Mutations in a nanobody designed against an extradiol dioxygenase

The target was an extradiol dioxygenase from Alphaproteobacteria.

Target sequence: MTDPSGRKSGLKLQFFSFLVPTYEAGIDFFIDVLGFTLIENTKQSETKRWVRVVGPAGGGEILLVVPSTERQTNAIGSQTGGKVGFFLYAEDFSAEYDRLKALGLDFQEAVRNEAYGQVCVFRDPFGNLWDLLGPPS

Starting nanobody, numbered sequentially along the chain: QVQLVESGGGLVQAGGSLRLSCAASGFTFRRTYMYWYRQAPGKEREWVAAIKLSTGSTEYADSVKGRFTISRDNAKNTVYLQMNSLKPEDTAVYYCYVTYFGQYWGQGTQVTVSA

Here is the predicted structure of the unmutated complex.
């Protein structure tokens, strides 16, 4: 039941943090390689910026963060411990796969055709593993 | 495989200069960034400078802007850090670093700046 204003109650997942060596390296990957939109890039202090990106088809937001500790620096490229930690859905899987491959992304396997759809794991420039997902072929 | 070898460290008086080199091999990704980090005794490793290898575009930590210059020679697969107007606070082990579908660190080169 919504109140008279129509506002929903409860928690909203706002962002996931994504560790990058520098904000510009992160922007280059998300904007120039993945085709995401840079929706905010605001200086918060001399050492911190508020940098938000979102996919061109919408969906969840990513907050780019730079490390301030040794532990955080060591987590660049492995913030999910080596598991596939990020998932992209493409309605036109073949077009996105070909585009990303032409940009030199490190696809880890041949495209798989599963009952639930097309899948291919790639490694981003930082070292994180991603699933590129699409509909059944 | 990715390998990084730093050289050019040493002892220098405050106000002096040094040039560090990082010879790199084992990668070809055109969007690759290379970086210098440093670690002073008892402190966390900190980012110093970055360069995008394809364009030569550079970025610097505020503490070194105007004093340090990162550059590259793509034919030699080498990046450099020219360090001018050195201060005792610049004393650290300097590391070359690359993200190339993973993280790779050099063994480091010591820079010591005496008062």
């Amino acid at each position: 039941m919504t109140d008279p204003s129509g506002r929903k109650s409860g928690l909203k997942l706002q962002f996931f943090s994504f560790l990058v060596p520098t904000y510009e390296a992160g922007i280059d990957f998300f904007i120039d390689v993945l085709g995401f939109t840079l929706i905010e890039n605001t200086k918060q202090s001399e050492t911190k910026r508020w940098v938000r990106v979102v996919g061109p088809a919408g969906g969840g937001e990513i907050l780019l963060v730079v490390p301030s500790t040794e532990r955080q620096t060591n987590a660049i490229g492995s913030q999910t411990g080596g598991k596939v930690g990020f998932f992209l859905y493409a309605e036109d899987f073949s077009a996105e796969y070909d585009r990303l491959k032409a940009l030199g992304l490190d696809f880890q396997e041949a495209v798989r055709n599963e009952a639930y759809g097309q899948v291919c794991v790639f490694r981003d420039p930082f070292g994180n593993l991603w699933d590129l997902l699409g509909p059944p072929s | 495989q990715v390998q990084l070898v730093e050289s050019g460290g040493g002892l220098v008086q405050a106000g002096g200069s040094l040039r560090l080199s990082c010879a790199a091999s084992g990668f070809t990704f055109r969007r690759t960034y290379m970086y210098w980090y440093r670690q002073a005794p008892g402190k966390e490793r900190e980012w110093v400078a970055a360069i995008k290898l394809s364009t030569g575009s550079t970025e610097y930590a505020d503490s070194v802007k105007g004093r340090f210059t990162i550059s590259r020679d793509n034919a030699k697969n080498t990046v450099y850090l020219q360090m001018n107007s050195l201060k005792p606070e610049d004393t650290a082990v300097y590391y070359c670093y690359v993200t190339y579908f993973g993280q790779y660190w050099g063994q480091g080169t010591q820079v010591t700046v005496s008062a």

All structures and changes in binding were computational predictions rather than laboratory measurements.

The Y33V form of the binder was predicted to grip the target far less tightly than the starting design. In CDR1, Y33 had rested against helix residues A25 and D28 of the target, and with valine no reliable binding pose emerged. The short, branched side chain probably could not reach the helix as the ring had.

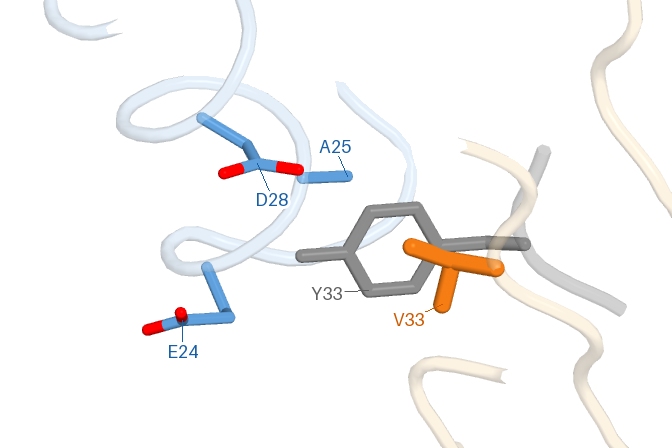
Y33V beside target E24, A25 and D28, with the old side chain gray, the new one orange and target residues blue. Here and below, any dashes link polar atoms that lie close in one sampled model; a bond that most other predictions lack is treated as absent in the text.

The R31K+K52H+F101N variant was predicted to bind far less strongly than the starting design. Binder R31 and K52 had formed salt bridges with target D28, while F101 in CDR3 lay against target L105, D106 and R123 to P125. The variant could not be placed with confidence. Mostly neutral histidine substitutes poorly for lysine, and asparagine lacks phenylalanine's broad nonpolar face, but the individual effects were not separated.

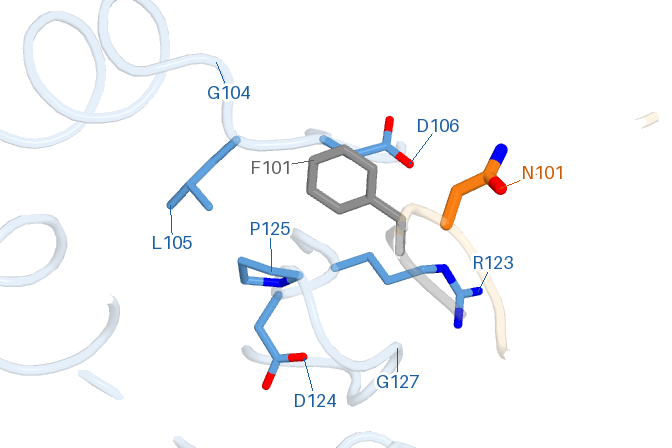
F101N, overlaid on the earlier pose, near target L105, D106 and R123 to P125.

R31I+Y35I+Y97T greatly weakened predicted binding. Binder I31 kept target V33 but gave up the D28 salt bridge, I35 kept target P21 but lost T22, and T97 no longer reached P21. Binder Y100 and Q103 also lost hydrogen bonds to the target backbone. New contacts elsewhere, including a salt bridge from binder D62 to target K43, apparently did not compensate.

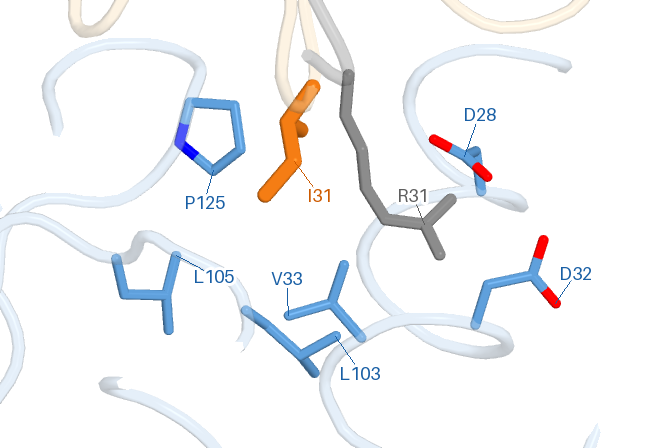
R31I with target D28, V33, L103 and P125.

With F29N+R31S+Y35R, the modelled binder held the target far more loosely and had no dependable pose. Binder F29 had made no steady contact, but R31 had paired with target D28, and Y35 had covered target loop residues P21 and T22. Aromatic rings stack well on proline, so a flexible, charged arginine may have fitted poorly there.

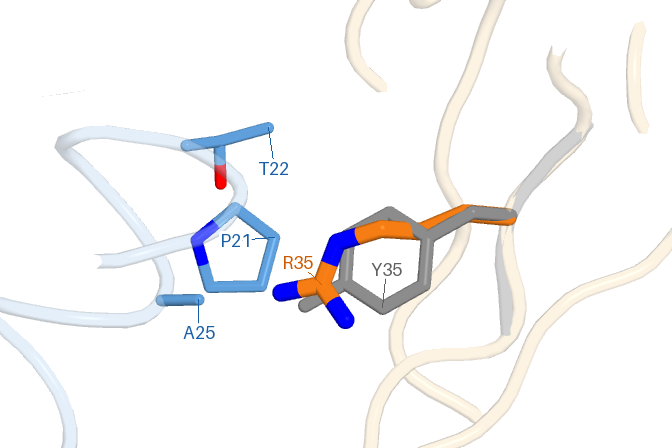
Y35R, overlaid on the earlier pose, near target P21, T22 and A25.

For Y35D alone, the computed interface was far worse, and its geometry was uncertain. This design isolated binder position 35 and suggested that a small carboxylate could not replace the ring over target P21 and T22.

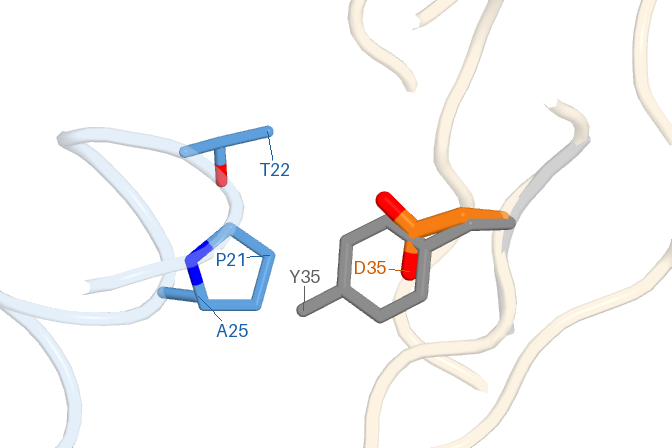
Y35D, overlaid on the earlier pose, near target P21, T22 and A25.

With F29Y+R31L, predicted affinity increased, and this variant replaced the start as the working design. Binder Y29 settled against target G104 and P125, where phenylalanine had made no lasting contact. Binder L31 only grazed target D28 and V33, so the salt bridge from position 31 was dispensable in this setting. The new tyrosine packing may have outweighed its loss, although neither mutation was tested alone.

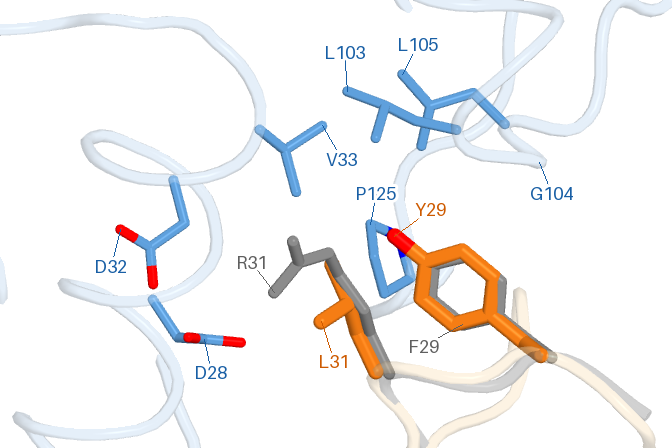
F29Y+R31L with target D28, V33, G104 and P125.

The Y33V+Y35F+T99S form was expected to grip far less tightly than the working design. It removed the binder's ring beside target A25 and D28, a hydroxyl from the residue covering P21 and T22, and a methyl from the residue touching F126. No trustworthy pose resulted. Y33V had already been damaging alone and may have sufficed here.

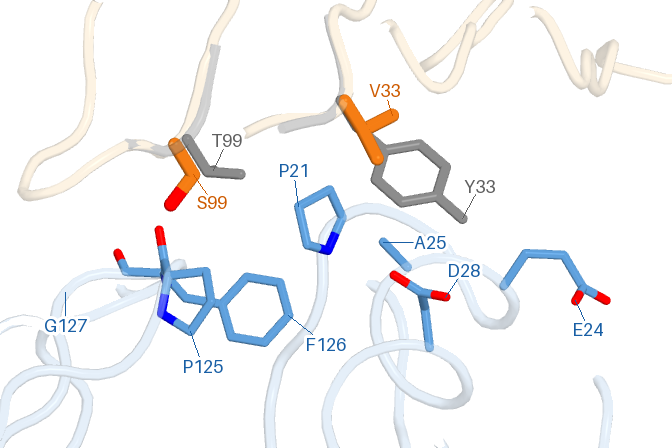
Y33V+T99S, overlaid on the earlier pose, near target A25, D28 and F126.

The Y35Q+T99M+G102I variant bound far less strongly in the prediction, with no well-defined placement. Binder position 35 again lost its ring, while larger side chains replaced T99, against target F126, and G102, which had skimmed target P125 to G127. Crowding at that loop was a possible additional cost.

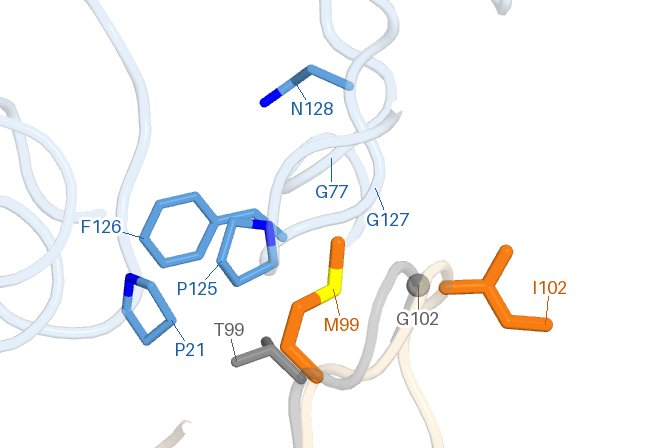
T99M+G102I, overlaid on the earlier pose, near target P125, F126 and G127.

Y33W left predicted binding about where it was and was not carried forward. The binder's tryptophan retained target A25 and D28, extended to E24 and hydrogen-bonded to D28. Binder K52 also packed against D28, and G102 gained a backbone hydrogen bond with target F126. The site thus accommodated a larger ring, though the added contacts brought no clear benefit.

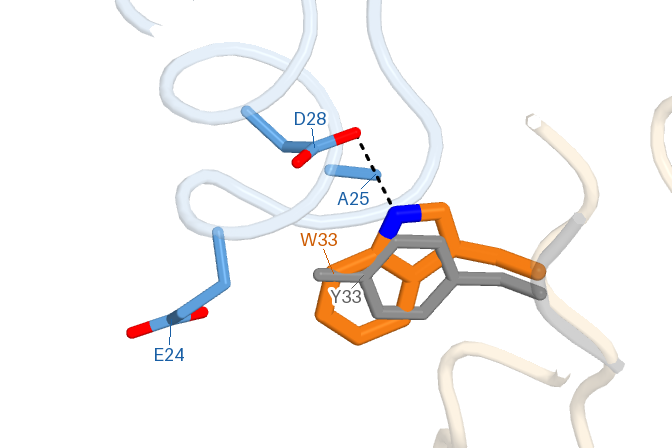
Y33W with target E24, A25 and D28.

Once Y97N was introduced, the binder was predicted to hold the target more tightly, and the mutation joined the working design. Binder Y97, in CDR3, had touched target P21, whereas asparagine had no steady partner. Elsewhere, binder Y37 met target T73, and hydrogen bonds formed from the backbones of binder R45 and G102 to target E70 and F126, respectively, while binder Q103 lost its bond to target N74. Removing the ring may have let neighboring residues settle, although Y97T had not rescued an earlier combination.

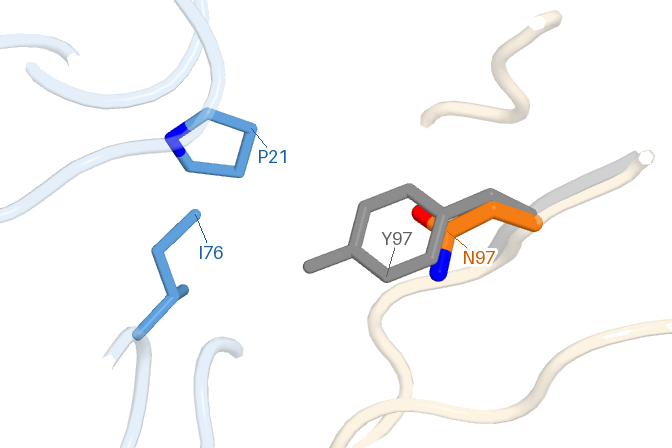
Y97N with target P21 and I76.

For Y29Q+L31Y+Y35F, the modelled interface was worse. Binder Y29 no longer had a steady contact in the working design, and glutamine made none either. Binder Y31 reached target V33, L103, G104 and P125 and hydrogen-bonded to the L103 backbone. However, binder F35 lost target T22, Y33 lost target D28, and G102 lost its bond to target F126. These losses seemed to matter more than the gains around position 31.

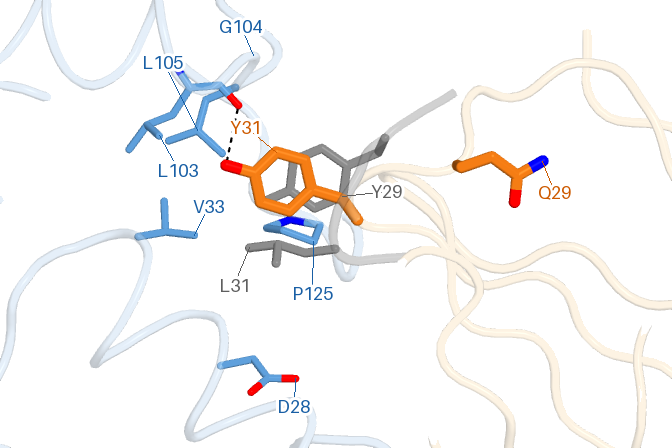
Y29Q+L31Y with target V33, L103, G104 and P125.

With L31I+Y33P, computed affinity fell far below that of the working design, and no credible pose remained. Binder L31 had only brushed target V33, so removal of the Y33 ring from target A25 and D28 was the likelier cause. Proline may also have distorted the binder's backbone.

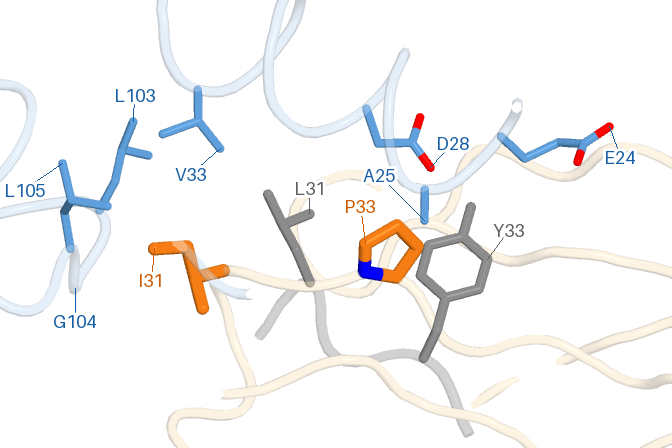
L31I+Y33P with target A25, D28 and V33.

The Y29M+Y100L form was predicted to grip far less tightly and could not be positioned reliably. Binder Y29 had lacked a steady partner and Y100 had made only glancing contact with target P125, so the contacts did not explain so large a loss.

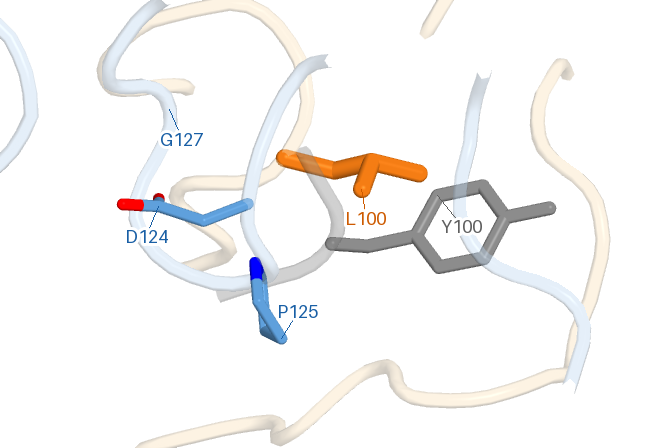
Y100L with target D124, P125 and G127.

The L31M+Y35R+F101W variant was expected to bind far less strongly than the working design, and its pose was unresolved. Arginine again replaced the binder's ring over target P21 and T22. Tryptophan may also have been too bulky for the site between target L105 and P125, where binder F101 had both packed and formed a backbone hydrogen bond.

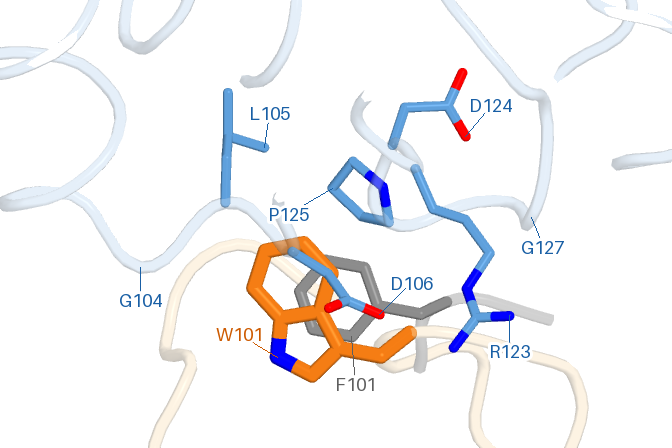
F101W with target L105, D106 and R123 to P125.

L31I+Y33F sharply weakened modelled binding and left no convincing pose. Both mutations were conservative, at binder positions facing target V33 and the A25 and D28 patch, respectively. Since tyrosine and tryptophan were both tolerated at position 33, a ring bearing a hydrogen-bond donor may have suited the acidic D28. However, every design containing I31 fared poorly, so that residue could also have been responsible.

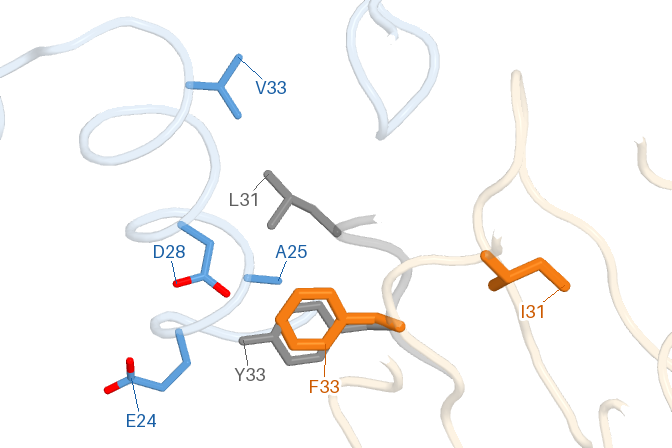
L31I+Y33F, overlaid on the earlier pose, near target A25, D28 and V33.

Once Y33W+E59F+Y100D was introduced, the binder was predicted to hold the target more tightly, and all three mutations were kept. Binder W33 again spanned target E24, A25 and D28 and hydrogen-bonded to D28. In CDR2, F59 lay against target E24 as glutamate had, plausibly easing repulsion between acids. Binder D100, like the tyrosine before it, scarcely met target P125. Binder K52 gained packing against target D28, while Y37 lost target T73 and R45 its backbone bond to target E70. Because Y33W alone had been about neutral, the gain probably depended on the other mutations or on the presence of N97.

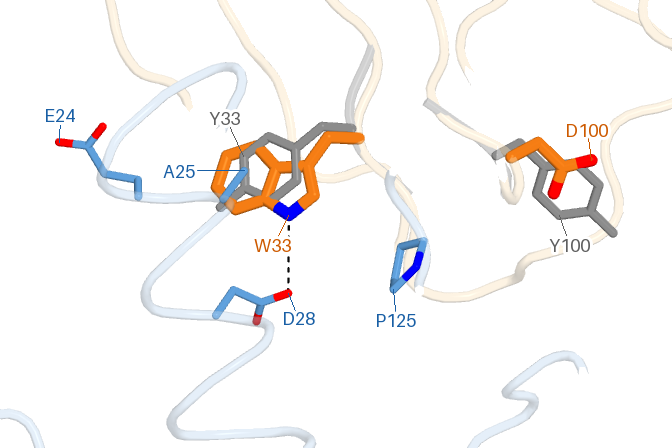
Y33W+Y100D with target E24, A25, D28 and P125.

This design, F29Y+R31L+Y33W+E59F+Y97N+Y100D, was the best overall. It had a confidently modelled interface and was predicted to bind far better than the start.

Final sequence: QVQLVESGGGLVQAGGSLRLSCAASGFTYRLTWMYWYRQAPGKEREWVAAIKLSTGSTFYADSVKGRFTISRDNAKNTVYLQMNSLKPEDTAVYYCNVTDFGQYWGQGTQVTVSA

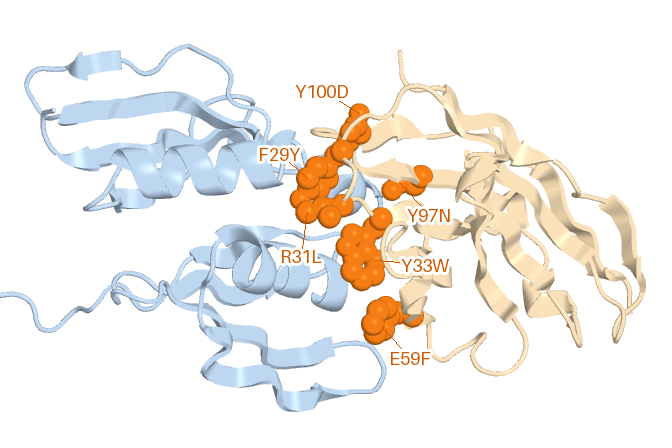
The final complex, with the target pale blue, the binder pale orange and the mutated side chains as orange spheres.

The predictions favored a binder with aromatic side chains on three target patches: tryptophan or tyrosine at position 33 against A25 and D28, tyrosine at 35 over P21 and T22, and phenylalanine at 101 between L105 and P125. Support for F101 came from its contacts and from combined mutations only. Along the target's acidic helix, the best design paired binder K52 with D28 and set an uncharged ring at 59 beside E24. It also retained binder T99 and G102 against target F126, and binder R45, Q103 and W105 along target E70 to I76.

Asparagine was preferred to tyrosine at binder position 97, and tyrosine at 29 was favored together with leucine at 31. The predictions argued against nonaromatic residues at 33 or 35 and, less certainly, against phenylalanine at either position, isoleucine at 31, or added bulk at 99, 101 and 102. Extra contacts alone did not ensure better predicted binding.